Biochemist: A loop tryptophan stands out among the many small and acidic residues at this site on an invasin domain 3-containing protein from Escherichia albertii.

The target sequence is: MSLNSAITLDRTEYAAGEPITVTVTLRDAQGNAVPDGAALLSGSSVTVEGADGPSGSWTGTDGTYTATWRAQTAGDDYHAALKLAGWSENKWSDTYIIRASEPVSQ

The starting minibinder, 75 residues long, is: MSRRERETREERARRAERENNRLQSKMREANRIEARMPARLARMMRRRERRYLDMPGVTHEEAIERLLEDLRRAA

This is the structural model for those sequences.
Amino acid sequence: MSLNSAITLDRTEYAAGEPITVTVTLRDAQGNAVPDGAALLSGSSVTVEGADGPSGSWTGTDGTYTATWRAQTAGDDYHAALKLAGWSENKWSDTYIIRASEPVSQ
Amino acid sequence: MSRRERETREERARRAERENNRLQSKMREANRIEARMPARLARMMRRRERRYLDMPGVTHEEAIERLLEDLRRAA
């Protein structure tokens, strides 16, 4: 049970092609930072809807870990999901949208 | 740390990387298919996948594979 863990994104709206910074906090049942969390997140633990990635590895050392996806597909009602092996439920990000890339502003 | 314990840790890390690469490749495919369908239909498909992922014991890879099956049929 990972009641104290969370997944968040840096914004709620992106244009296609923009980076999405994903932050995961991993806490155990006592509220302590999970050591070596980047290794745990390296597996099939995170999806980011409408995006492609990660572009690189998870980084972090103190229970807070980040990685970058790239917004890819225009759409709405998107969420990122975090689920580690053995968890009975997900953690979900807030809703975000990805807009099509806009033509040069006039 | 014993050699066996170090090698097991390394093997786990390589397996985790392979698993993540498979997952993210499936996500890229899903994104490509969804980009070509009406937004309403794409949202419906994602809601199905999310309900599956909320079930105990279902992994991300299992949920996204189900999504891909649905997307391929709808495409």

How do they meet?

Structural biologist: All structures and binding effects here are predictions, so experiments might disagree. Binder helix 1 lies along the target from S42 to P54. Helix 2 faces target E49, D76, D77 and that tryptophan, W92, while the following loop and helix 3 sit by target K83.

Biochemist: Is binder E49→W good or bad for binding?

Structural biologist: Good, by prediction. This helix 2 glutamate sits close to the target's own E49. Tryptophan instead hydrogen-bonds to that residue and rests against target T47, so the gain probably comes from replacing repulsion with favorable contact. Elsewhere, binder E19 and N31 add contacts with target S44 and Q72, while binder A16 leaves target S42. This variant becomes the parent for further mutations.

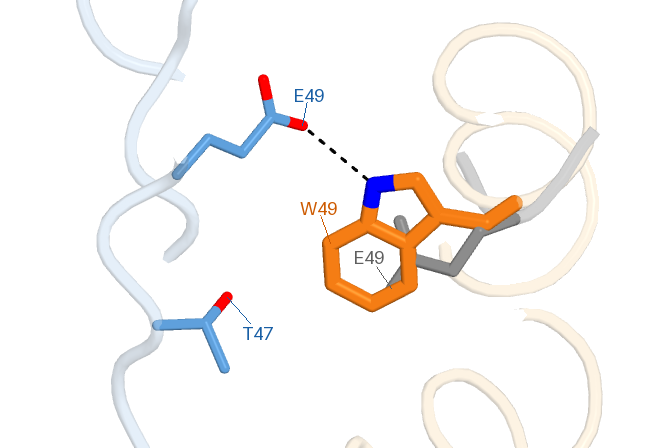
Binder E49→W beside target T47 and E49, with the old side chain gray, the new one orange and target residues blue. Dashes in these pictures mark polar contacts in a single prediction; the text goes by what most predictions agree on, which may be fewer bonds.

Biochemist: Does the binder hold the target better with L53→K?

Structural biologist: No, predicted binding is far worse. The helix 2 leucine nestles against target K83, N90 and W92. Lysine adds hydrogen bonds to target T47 and N90, but keeps only the W92 packing. Lost packing and a positive charge near target K83 may outweigh the new bonds.

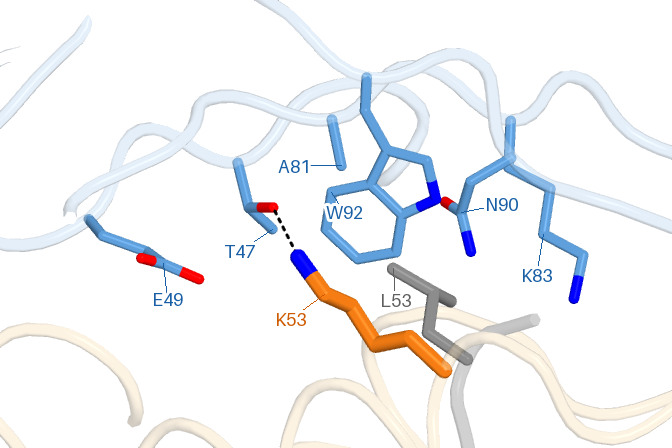
Binder L53→K with target T47, K83, N90 and W92.

Biochemist: Would binder V58→Y tighten or loosen the grip?

Structural biologist: Loosen it greatly, in the model. The backbone of this loop valine hydrogen-bonds to target K83, whereas tyrosine makes no lasting target contact. Binder E19 and N31 also lose contacts. Perhaps the bulky ring displaces the loop.

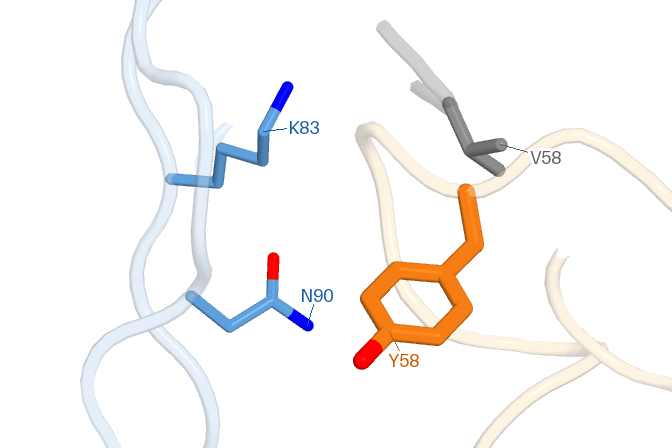
Binder V58→Y with target K83 and N90.

Biochemist: In your view, does binder H60→F push affinity up or down?

Structural biologist: Down, as computed. This helix 3 histidine lies against target S45, V46, T47 and A81, hydrogen-bonding to T47 and the S45 backbone. Phenylalanine covers much the same patch but cannot form those bonds, which suggests that the ring nitrogens matter on this polar surface.

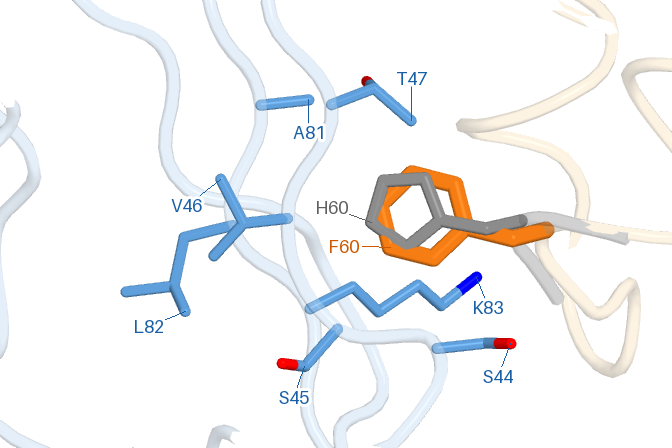
Binder H60→F with target S44, S45, V46, T47, A81 and K83.

Biochemist: Can the V58→E variant out-bind the parent?

Structural biologist: No, the prediction is a tie, so the parent stays. Glutamate keeps the binder's backbone bond to target K83 without forming a salt bridge. Set beside the tyrosine result, this suggests that the side chain can vary provided the backbone stays in place.

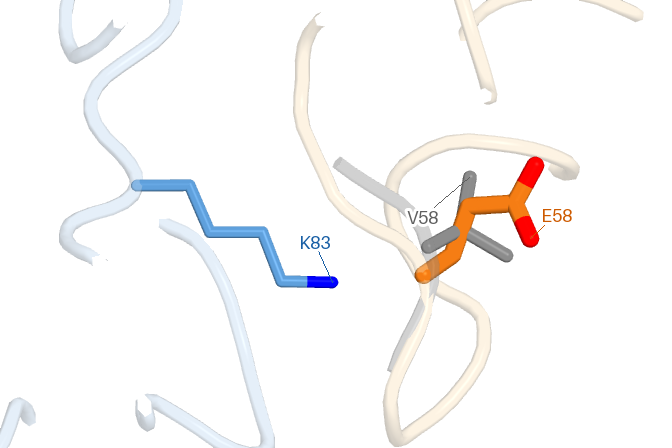
Binder V58→E with target K83.

Biochemist: Good or bad for binding: binder R50→F?

Structural biologist: Very bad, the model says. From helix 2, arginine forms salt bridges with target E49 and D77, bonds to the D77 backbone and leans on target H79 and W92. The variant has no reliable bound arrangement, so its contacts are unknown. An uncharged ring presumably cannot satisfy those two acids.

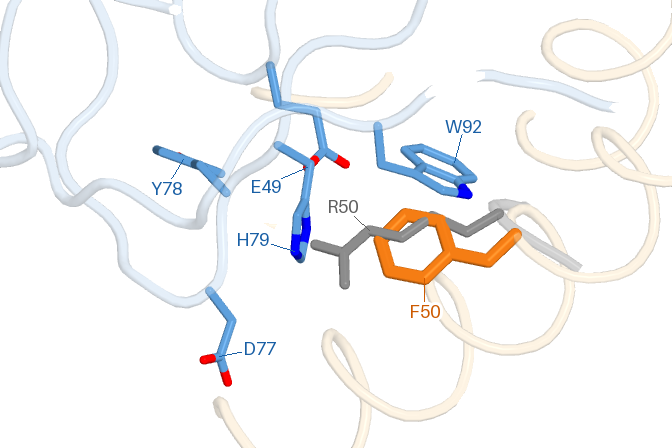
Binder R50→F with target E49, D77, H79 and W92.

Biochemist: Does the binder do better with N31→G?

Structural biologist: No, it is expected to bind worse. This helix 1 asparagine hydrogen-bonds to the target backbone at G50 and A51, and also to target Q72 and T73. Glycine only grazes T73, and binder W49 loses its hydrogen bond to target E49. The missing amide is a likely cause, and glycine may also loosen the helix.

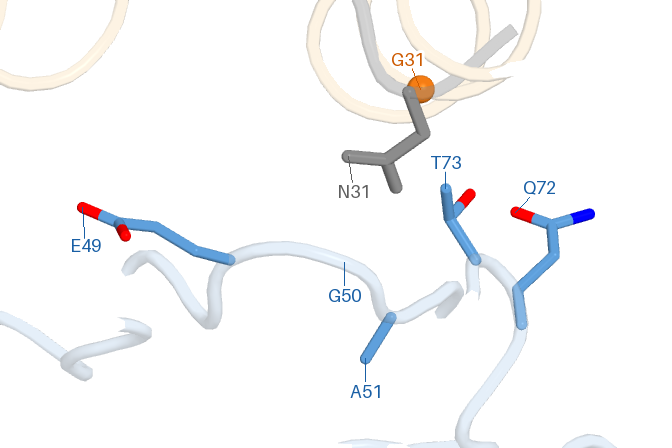
Binder N31→G with target G50, A51, Q72 and T73.

Biochemist: Would binder L23→S tighten or loosen the hold?

Structural biologist: A sharp loosening is predicted. Leucine, in helix 1, covers target S44 and T47, while serine offers just a hydrogen bond to S44. Nearby, binder Q24 loses its bond to the target V46 backbone, and binder M27 comes off target T47. Leucine's bulk seems to seat this stretch of helix.

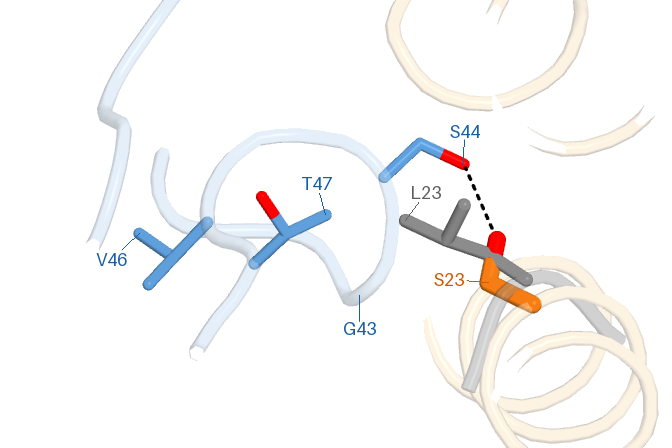
Binder L23→S with target S44, V46 and T47.

Biochemist: Which way does binder H60→Y move affinity, up or down?

Structural biologist: Far down, by prediction. Histidine bonds to target T47 and the S45 backbone, but with tyrosine the binder cannot be placed with confidence. Tyrosine fares worse than phenylalanine, possibly because its hydroxyl crowds the site, though there are no dependable contacts to confirm that.

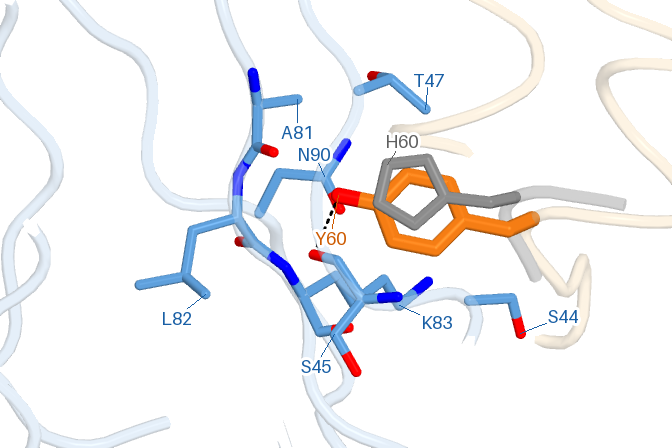
Binder H60→Y with target S45, T47, A81 and K83.

Biochemist: Can the R28→N variant bind more tightly than the parent?

Structural biologist: No, it falls far short in the model. The binder's helix 1 arginine lies against target D52 and forms a salt bridge with it. With asparagine, no convincing complex emerges. Being short and neutral, it probably lacks both the reach and the charge that D52 calls for.

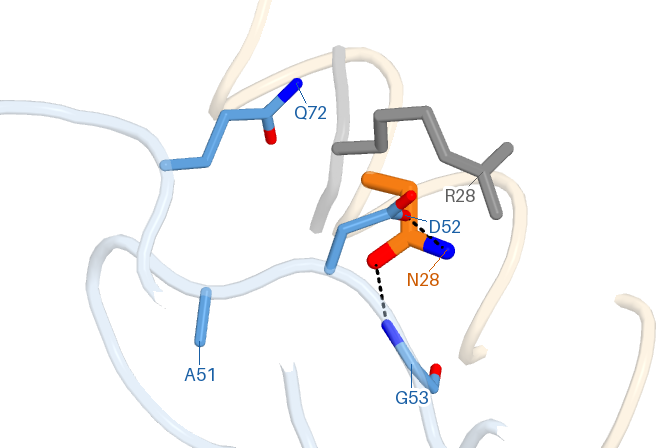
Binder R28→N with target A51, D52, G53 and Q72.

Biochemist: Is binder R50→A good or bad for binding?

Structural biologist: Very bad, as computed. Alanine still touches target W92, but gives up arginine's salt bridges to target E49 and D77 and its contact with H79. Binder N31 also loses target Q72 and T73. Since a small residue suffers as well as a large one, crowding alone is an unlikely explanation.

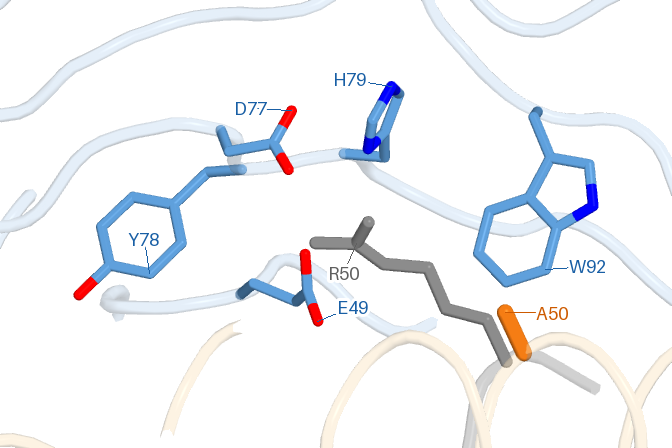
Binder R50→A with target E49, D77, H79 and W92.

Biochemist: Does the binder bind better with M55→W?

Structural biologist: No, predicted binding is about the same, and the mutation is not kept. This loop position bonds to target K83 through its backbone with either residue. Neither side chain engages the target, so the large ring apparently has nothing to add.

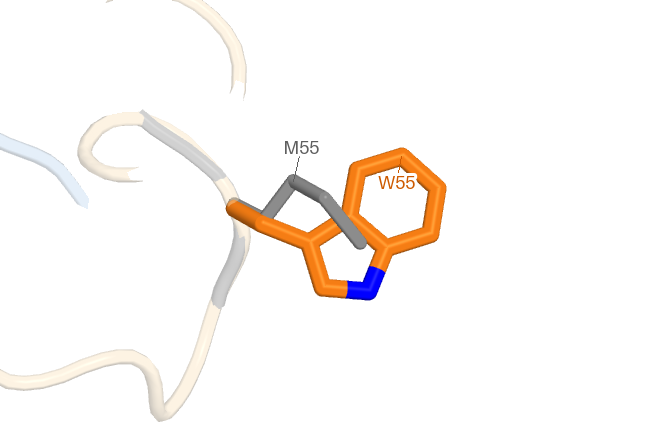
Binder M55→W, with no target residue close enough to be drawn.

Biochemist: Would binder R50→M tighten or loosen the grip?

Structural biologist: Loosen it severely, according to the prediction, which finds no trustworthy placement for this variant. Methionine is long and flexible like arginine, but cannot form its salt bridges to target E49 and D77. Together with phenylalanine and alanine, it points to a need for arginine's charged, hydrogen-bonding tip.

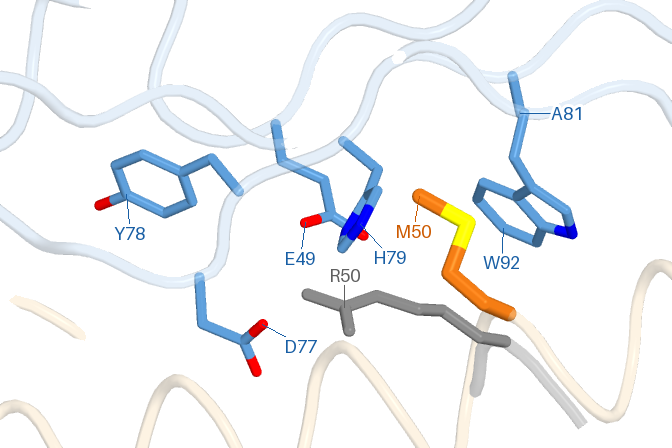
Binder R50→M laid onto the parent's pose, with target E49, D77, H79 and W92.

Biochemist: Do you expect binder M55→Q to push affinity up or down?

Structural biologist: Neither direction, it seems from the model. Glutamine preserves the backbone bond to target K83. Some contacts appear elsewhere, including a bond from binder D54 to target N90, without a clear benefit. The side chain again seems to matter little, and the parent keeps methionine.

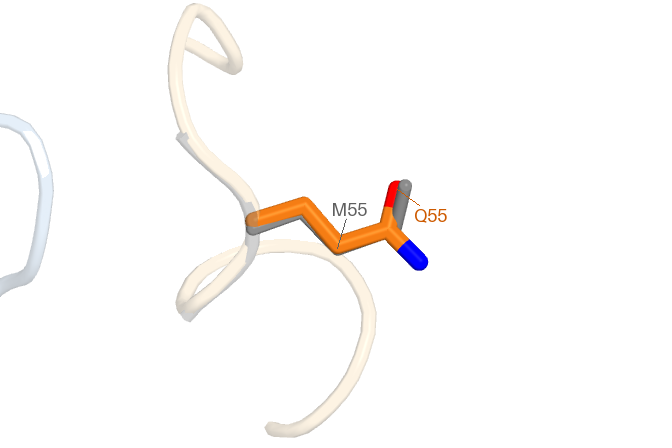
Binder M55→Q, with no target residue near enough to show.

Biochemist: Can the I64→V variant out-bind the parent?

Structural biologist: Yes, it is predicted to. Isoleucine, in binder helix 3, has no stable target contact, and valine only brushes target T47, which hardly explains the gain. Elsewhere, binder N20 meets target S44, binder D54 bonds to target N90 and binder H60 reaches target K83, while binder E19 loses its bond to S44. The smaller side chain may let the helices settle differently. This variant, which also carries E49→W, becomes the parent.

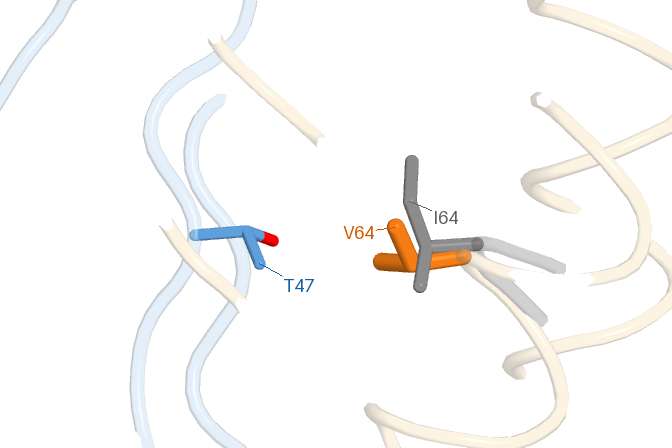
Binder I64→V with target T47.

Biochemist: Good or bad for binding: binder H60→S?

Structural biologist: Bad, by prediction. In this parent, histidine touches target S45, V46, T47, A81 and K83 and hydrogen-bonds to T47. Serine bonds only to the target S44 backbone, and binder E61 loses its hold on S44. Taken with the aromatic variants, this suggests that histidine's size and polarity both count.

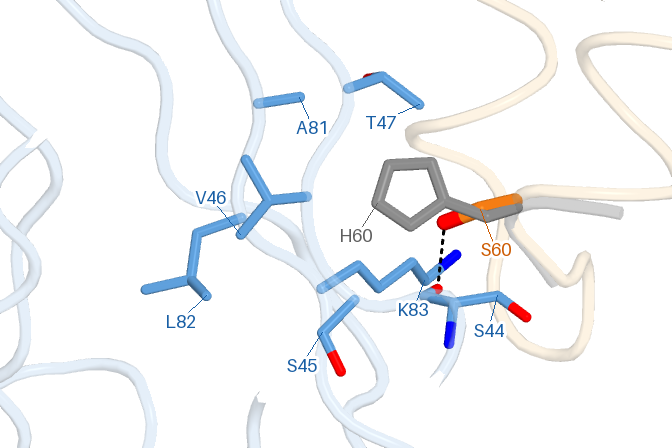
Binder H60→S with target S44, S45, V46, T47, A81 and K83.

Biochemist: Does the binder hold the target better with R28→H?

Structural biologist: No, computed binding is far worse. The parent's arginine pairs with target D52, and its backbone bonds to target Q72, whereas the variant has no well-defined bound position. Histidine is shorter and mostly uncharged at neutral pH, so, like asparagine, it probably cannot replace the salt bridge.

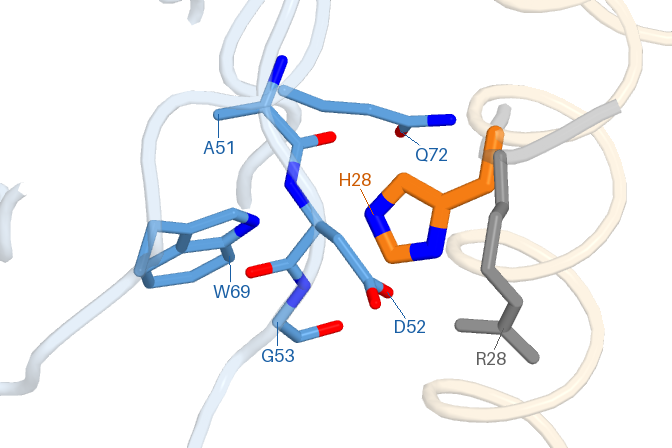
Binder R28→H laid onto the parent's pose, with target A51, D52, G53, W69 and Q72.

Biochemist: Which design comes out best overall?

Structural biologist: The one carrying E49→W and I64→V. It is predicted to bind far better than the starting design, and its interface is modelled with confidence.

Its sequence is: MSRRERETREERARRAERENNRLQSKMREANRIEARMPARLARMMRRRWRRYLDMPGVTHEEAVERLLEDLRRAA

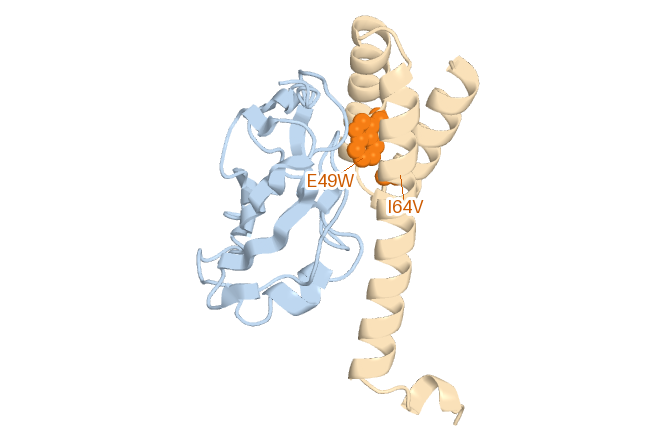
The whole final complex, with the target pale blue, the binder pale orange and the side chains changed by E49→W and I64→V as orange spheres.

Biochemist: So what does this target want from a binder?

Structural biologist: The predictions favor arginines facing its acidic loops: binder R28 at target D52, and binder R50 at target E49 and D77. Binder R43 and R46 also form salt bridges, though no variant tests them. Leucine is favored for packing, with binder L23 on target S44 and T47, and binder L53 on target K83, N90 and W92. Among the polar contacts, binder N31 supplies an amide for the target backbone, and binder H60 a compact ring that both packs and hydrogen-bonds at target T47.

The modelled gains come from tryptophan at binder position 49, replacing an acid that faces another acid, and from valine at 64, for less clear reasons. Binder positions 55 and 58 use their backbones to reach target K83 and tolerate some change, though not tyrosine at 58. The predictions argue against removing the charge at binder 28 or 50, trading either leucine for a polar residue, stripping the side chain from 31, or making 60 larger or smaller.